The target was a DUF892 family protein from an Acetobacteraceae bacterium.

Target sequence: MTEKTEANTNKNETKALMAKLSAVLERAYAKASLAYEKALKTKNLLERVYQLDQAEKGLSQAFLRLAQAASKDLPSQEVEAQFKPKMEQLKETLHHARKIAIKTLDRGPLKTLFETAFEQKEREALEQLCLLFVLNTEVKNDLIKAFDAADESAFQTALERI

Starting minibinder sequence: DEEEELEEVVEEFLEEFEEFVDNVPFLSEEKKEEMKERMKRLASIVKKASGGGNPEDAWIILRIIKFLLKLKVLEEELEFL

A model of the two together, with the target as the first chain:
């Protein structure tokens, strides 16, 4: 009876861990979504930044719990199969959060960052600014091309499209 | 002095970012150092772009940059899973 009881206990423990992980992910996702919705509605820039930090914190906690579960004694195939739709949902939330964060900066300050990188001849800084703030690959390519050519007019033309 | 405040804002931000990077799972030491160096270059650009201006504006910009970089790290970790 000990082996049957241990086998049932292990099966129940695995099922309980998967249910707990699912509940934790749902709560973390819901918390992140709420903070994200508040960020959309606020006009105060400091409050918006606070809400974006809260949304990121919720998303990071959800990911940490998923990563911990995958590294424990749980089969990684079962974790992946059961939570793949949640992973895709989380990726979509991250993409949307990125768009909100980019829109938090006024266009003037944002353009000034790119112009400063151009003037200082800081190619690596420009590449990072593009990675973070430029969603359109053609615009990114045009900015880098203008930078490499030291062509301020072309750079400004591409900058208007970010 | 607003110039001293700006310097303090940038230094505090860099310390926070380096702590974050040091605690990210899955990153090699080489990649951690690369991220830290790139952030230092970005912070220098932010400081120059904000020079003579309100340190609060630099703080907001740096927080948004940190948020976006954290999201990129999370996206990479999600692909690992």
């Amino acid at each position: 009876m000990t082996e049957k009881t241990e086998a049932n206990t292990n099966k129940n423990e695995t099922k309980a861990l998967m249910a707990k992980l699912s509940a934790v992910l749902e709560r973390a996702y819901a918390k992140a979504s709420l903070a994200y919705e508040k960020a959309l509605k606020t006009k105060n820039l400091l409050e918006r930044v606070y809400q974006l930090d809260q949304a990121e914190k919720g998303l990071s906690q959800a990911f940490l719990r998923l990563a911990q579960a995958a590294s424990k004694d749980l089969p990684s195939q079962e974790v992946e199969a059961q939570f793949k739709p949640k992973m895709e949902q989380l990726k979509e939330t991250l993409h949307h959060a990125r768009k909100i964060a980019i829109k938090t900066l006024d266009r003037g300050p944002l353009k000034t960052l790119f112009e400063t990188a151009f003037e200082q001849k800081e190619r690596e800084a420009l590449e990072q600014l593009c990675l973070l703030f430029v969603l359109n690959t053609e615009v990114k390519n045009d900015l880098i091309k203008a930078f490499d050519a030291a062509d301020e007019s072309a750079f400004q033309t591409a900058l208007e499209r970010i | 002095d607003e110039e001293e405040e700006l310097e303090e804002v940038v230094e505090e931000f860099l310390e926070e970012f380096e702590e974050f990077v040091d605690n990210v799972p899955f990153l090699s030491e080489e990649k951690k150092e690369e991220m830290k160096e790139r952030m230092k270059r970005l912070a220098s650009i932010v400081k120059k772009a904000s020079g003579g201006g309100n340190p609060e504006d630099a703080w907001i910009i740096l927080r948004i940059i940190k948020f976006l970089l954290k999201l990129k790290v999370l996206e990479e970790e999600l692909e690992f899973l």

All structures and outcomes described here were computed predictions, and none was measured in the laboratory.

The first mutant carried I45F, in helix 2 of the binder, and predicted binding was essentially unchanged. Ile45 had rested against the target's Leu113, Thr116, Ala117, Gln120, Glu122 and Ala125, and phenylalanine kept all of these but Gln120. This partly nonpolar patch apparently accommodated an aromatic ring without rewarding it. The starting design remained the current lead.

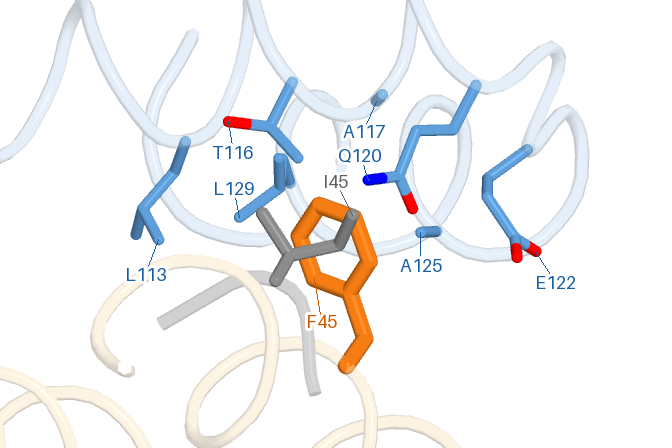
I45F, with the old side chain in gray, the new one in orange and target residues, including Leu113, Ala117 and Ala125, in blue. Throughout, dashed lines are the polar contacts of just the one model drawn; only those that persist from model to model count as bonds in the text.

Combining L42M in helix 2 with I60E in helix 3 left predicted affinity about the same. Methionine preserved the contacts of Leu42 with the target's Gln128 and Leu129 and also reached Ala125 and Leu132, as a flexible hydrophobic chain can. Glu60 still touched the target's Leu45 but no longer Leu46. A gain and a loss may have cancelled, or both mutations may have been neutral. Neither was kept.

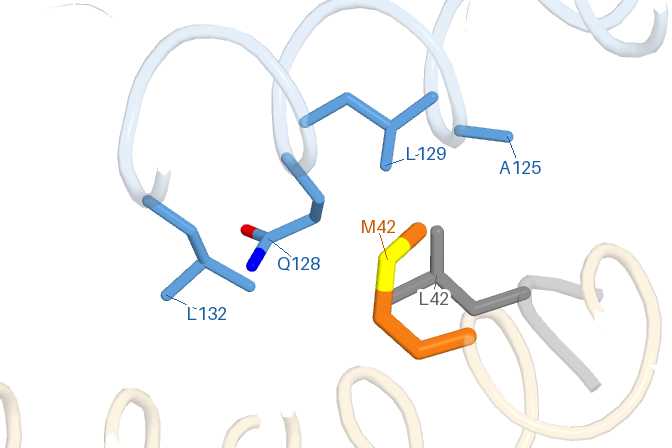
L42M beside the target's Ala125, Gln128, Leu129 and Leu132.

L81R, at the binder's C-terminus, made no appreciable difference to the ranking and was set aside. Leucine had packed against the target's Met87, whereas arginine only grazed Ala70, Ser71 and Glu80. The terminal hydrophobic contact therefore seemed dispensable.

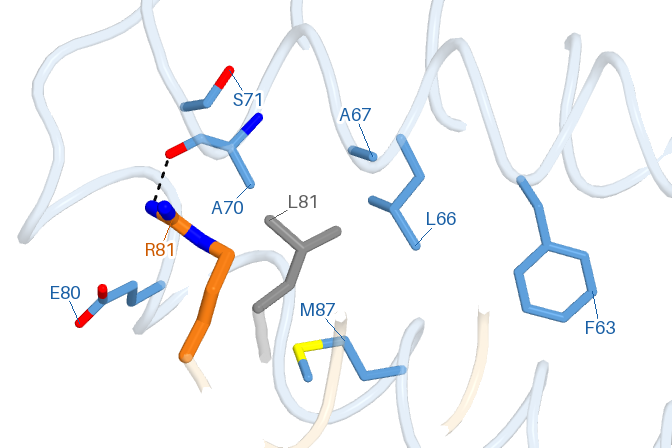
L81R with the target's Ala70, Ser71, Glu80 and Met87.

With I64V, in helix 3, predicted affinity increased. Valine, one methylene group smaller than isoleucine, stayed against the target's Thr104, Leu105 and Phe133 but gave up Ala101. Since no contacts were gained elsewhere either, the contacts did not explain the improvement, although the smaller side chain may have sat more comfortably. This mutant became the current lead.

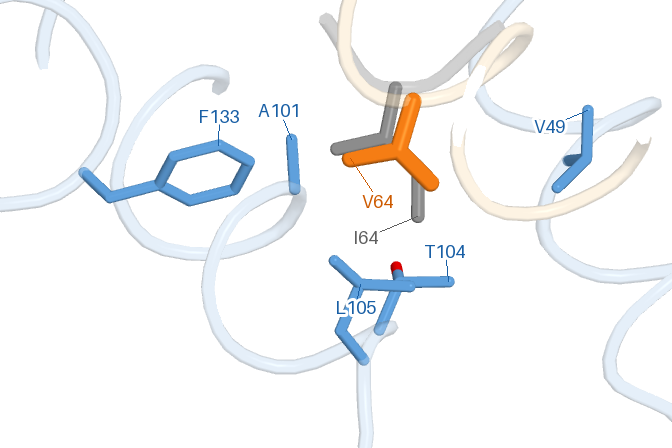
I64V among the target's Ala101, Thr104, Leu105 and Phe133.

The helix 2 mutations L42M and I45R together produced a large predicted loss and were rejected. Arg45 formed a hydrogen bond to the target's Gln128 and still touched Ala125, but abandoned Leu113, Thr116, Ala117 and Glu122. Met42 exchanged the target's Gln128 for Leu132 while retaining Leu129. Because L42M had been tolerated in an earlier pairing, the likelier cause was a charge placed where nonpolar packing had been, though I45R was not tested alone.

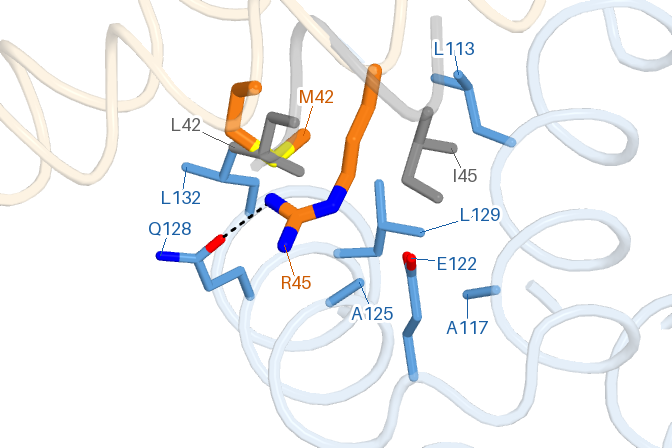
I45R and L42M with the target's Leu113, Ala117, Ala125, Gln128 and Leu132.

A mutant bearing F67Y and K70N, both in helix 3, ranked lower than the current lead. Tyr67 kept the phenylalanine's packing against the target's Leu52, Glu56 and Ala101, and added Ala97 and a hydrogen bond to Tyr36. Asn70 replaced the lysine's salt bridge to the target's Glu56 with a hydrogen bond, while the binder's Lys66 took up the charge pairing. The weaker link at position 70 or the cost of burying a hydroxyl could have been responsible, and both mutations were dropped.

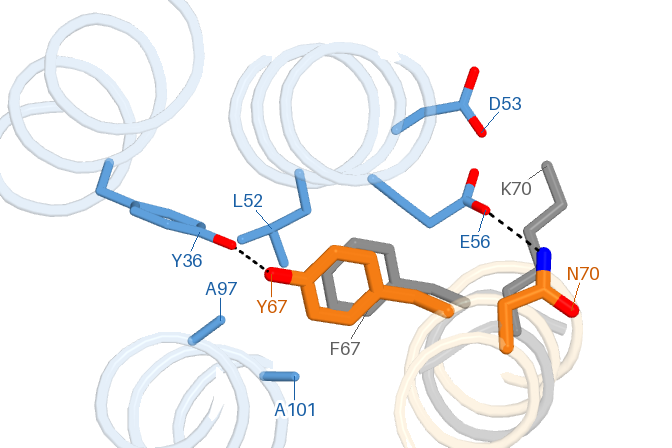
F67Y and K70N near the target's Tyr36, Leu52, Glu56 and Ala101.

Pairing I45Y in helix 2 with V64M in helix 3 gave neither a predicted gain nor a loss. Tyrosine retained the isoleucine's packing and formed hydrogen bonds to the target backbone at Leu113 and Ala117, but the nearby binder residue Lys48 lost its hold on the target's Gln120. Met64 kept the target's Leu105 and traded Thr104 and Phe133 for Val49 and Ala101. The larger side chains seemed to redistribute the interface without net benefit, and the current lead stood.

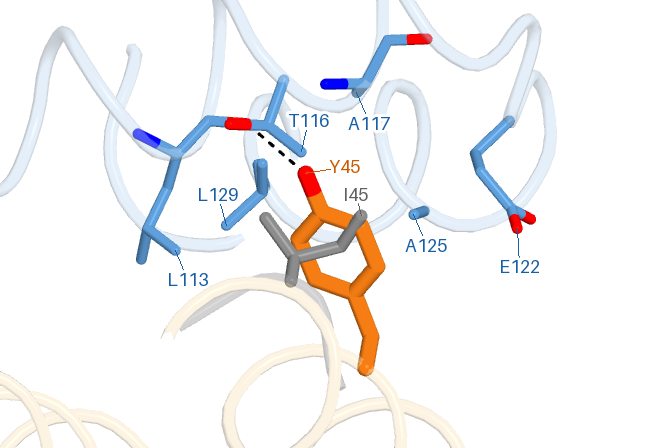
I45Y against the target's Leu113, Thr116, Ala117 and Ala125.

Predicted binding was reduced when L71Y and F80I were introduced into helix 3, so neither was retained. Leu71 had lain against the target's Ala97 and Arg98, whereas tyrosine contacted Leu94, and the binder's Leu74 and Glu77 lost the target's Leu94 and Phe63, respectively. Position 80 made no lasting contact with either side chain. The bulky ring at 71 may have disturbed the packing along the helix, although an indirect effect of F80I could not be excluded.

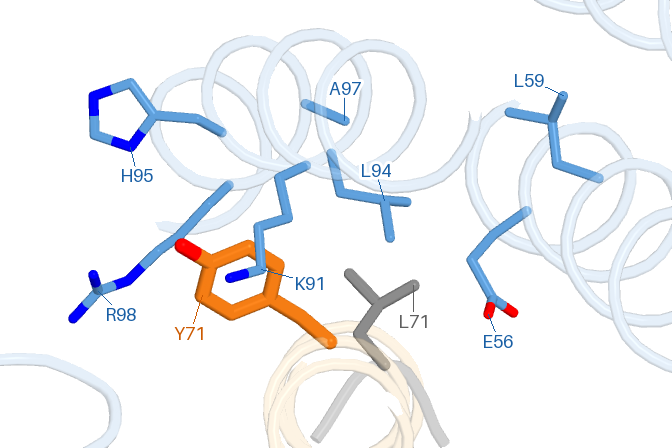
L71Y with the target's Leu94, Ala97 and Arg98.

The modelled interaction became stronger with I45L in helix 2 and G53M in the following loop. Leu45 kept the target's Leu113, Thr116 and Ala117 and exchanged Glu122 and Ala125 for Leu129, a more hydrophobic partner. Glycine had made no persistent contact, whereas Met53 lay against the target's Pro109 and Thr112. Both changes plausibly improved nonpolar packing, but their contributions could not be separated. This mutant became the current lead.

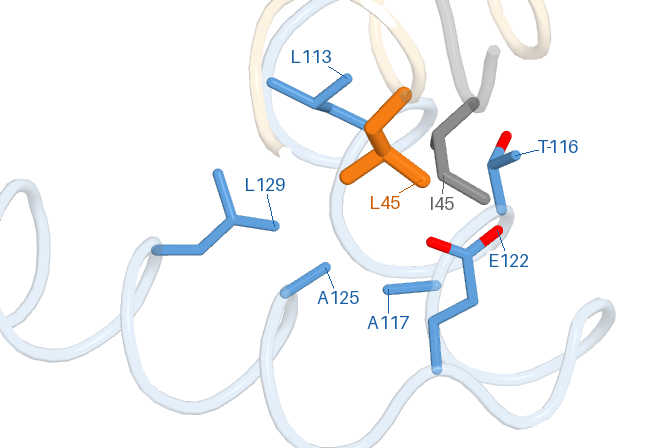
I45L with the target's Leu113, Thr116, Ala117 and Leu129.

A49S in helix 2, together with I65H in helix 3, caused a steep decrease in predicted affinity. The binder could no longer be placed reliably on the target, so the new contacts were unknown. Ala49 had packed against the target's Leu113 and Thr116, and Ile65 against Phe133. Either more polar replacement could have disrupted this hydrophobic surface, and both were discarded.

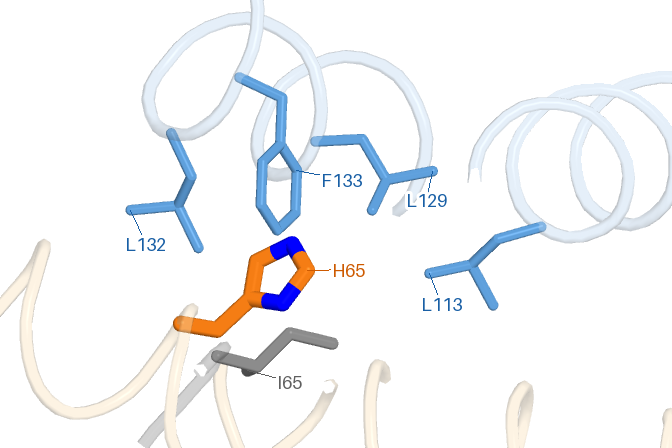
I65H, overlaid on the earlier design's pose, with the target's Leu129, Leu132 and Phe133.

The mutant with L42K, in helix 2, ranked far lower and was not kept. Lysine formed a hydrogen bond to the target's Gln128 and touched Leu132, but lost the leucine's packing against Leu129. The binder's Arg38 and Arg41 also lost their packing on the target's Gln128 and Glu124, respectively. Given that methionine had been tolerated here, the site appeared to need a hydrophobic side chain, for which a hydrogen bond was a poor substitute.

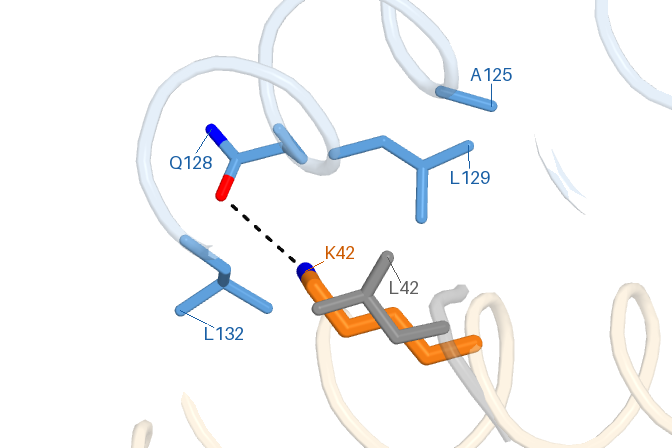
L42K beside the target's Gln128, Leu129 and Leu132.

After E75N, in helix 3, predicted binding stayed much as it had been. Glutamate had only brushed the target's Leu94, and asparagine made similarly faint contact with Lys91 and Leu94. Charge at this peripheral position seemed to matter little, and the current lead was unchanged.

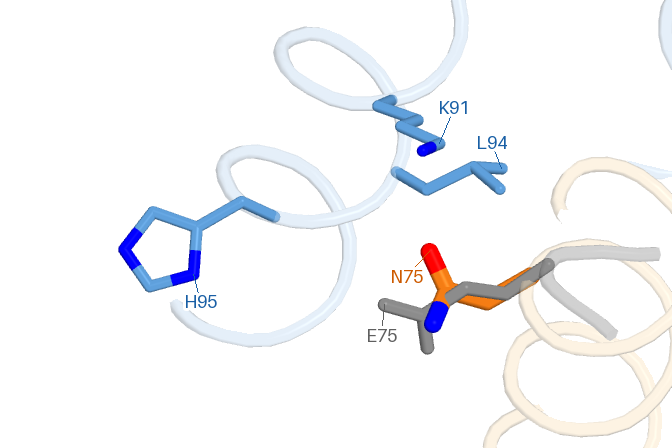
E75N near the target's Lys91, Leu94 and His95.

When L42K in helix 2 was combined with F67H in helix 3, the modelled interaction became much weaker and the binder adopted a different pose. Lys42 formed a salt bridge with the target's Glu124 but again lost Leu129. Phe67 had occupied a site lined by the target's Tyr36, Glu56, Leu59, Ala97 and Ala101, whereas His67 made a hydrogen bond to Gln54 instead. L42K alone had already caused a large predicted loss, so the histidine's share was unclear. The pair was rejected.

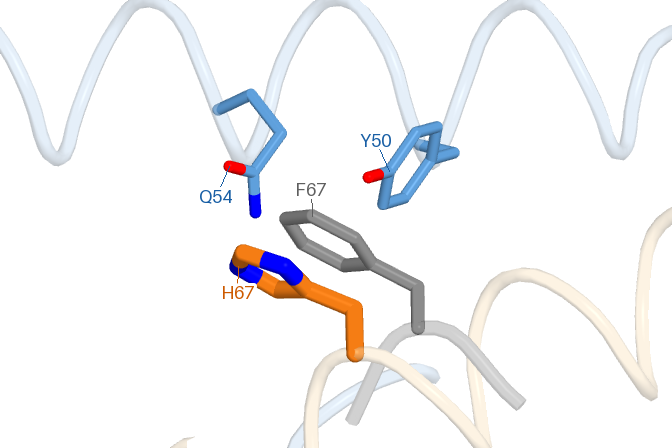
F67H with the target's Tyr50 and Gln54, the old binder overlaid on the new pose.

P25Y, in the loop after helix 1, and K48H, in helix 2, gave a predicted loss and were not carried forward. Pro25 had packed against the target's Ala67, Gln68 and Ser71, while tyrosine contacted Leu64 and Gln68, forming a hydrogen bond to the latter's backbone. The binder's Phe20 and Phe26 also lost contacts. His48 replaced a salt bridge to the target's Glu122 with a hydrogen bond to Gln120. Either the loss of proline's rigidity or that of the charge pair might have accounted for the result.

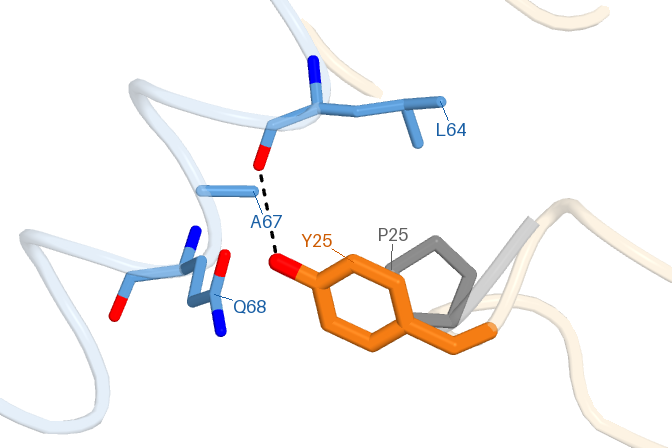
P25Y with the target's Leu64, Ala67 and Gln68, the old binder overlaid on the new pose.

With I60L and F67L, both in helix 3, predicted binding improved. Leu60 kept the target's Leu45 and exchanged Arg48 for the hydrophobic Leu46 and Val49. Leu67 left the target's Tyr36, Leu59, Ala97 and Ala101 and lay along Leu52, Asp53 and Glu56, while the binder's Val64 gained the target's Val49. The leucines may have seated the helix better against this stretch of the target, though neither was tested alone. Both were retained.

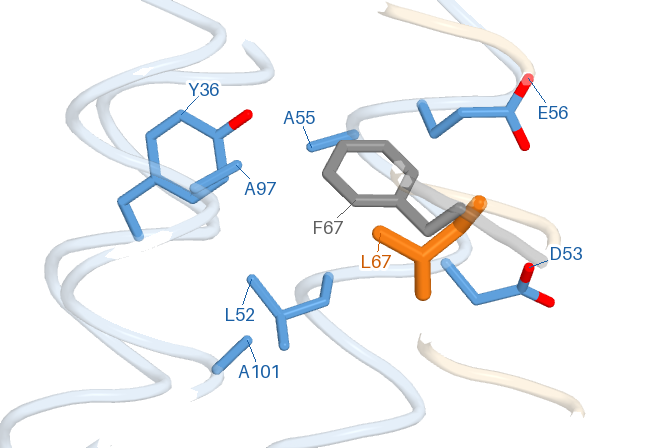
F67L among the target's Tyr36, Leu52, Asp53, Glu56 and Ala101.

That mutant was the best design overall. It carried I45L, G53M, I60L, I64V and F67L, ranked far higher than the starting design and had a confidently predicted interface.

Final sequence: DEEEELEEVVEEFLEEFEEFVDNVPFLSEEKKEEMKERMKRLASLVKKASGGMNPEDAWLILRVIKLLLKLKVLEEELEFL

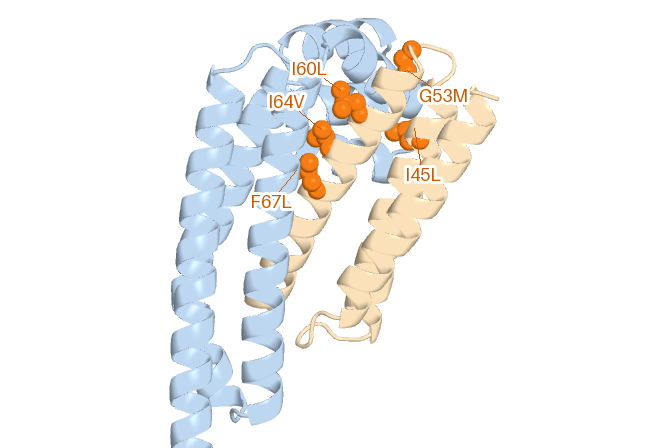
The whole final complex, with the target in pale blue, the binder in pale orange and side chains that differ from the start as orange spheres.

Overall, the predictions favored a largely aliphatic binding face on helices 2 and 3. On helix 2 they favored a hydrophobic residue at 42 against the target's Leu129, with leucine at 45 and alanine at 49 against Leu113 and Thr116, followed by methionine at loop position 53 on Pro109. On helix 3 they favored leucine at 60 against the target's Leu45, Leu46 and Val49, valine at 64 and isoleucine at 65 against Phe133, and leucine at 67 and 71. The best design also kept Pro25 against the target's Ala67, and the salt bridges from Lys48 and Lys70 to the target's Glu122 and Glu56. Of these preferences, only those at 42 and 64 were established by single mutations.

The predictions argued most strongly against lysine at 42 and, from paired mutations, against arginine at 45 and polar replacements at 49 and 65 together. Larger aromatic side chains brought no predicted gain, and the substitutions at 75 and 81 mattered little. New hydrogen bonds repeatedly accompanied unchanged or reduced predicted binding, suggesting that this target favored well-fitted nonpolar packing over added polar contacts.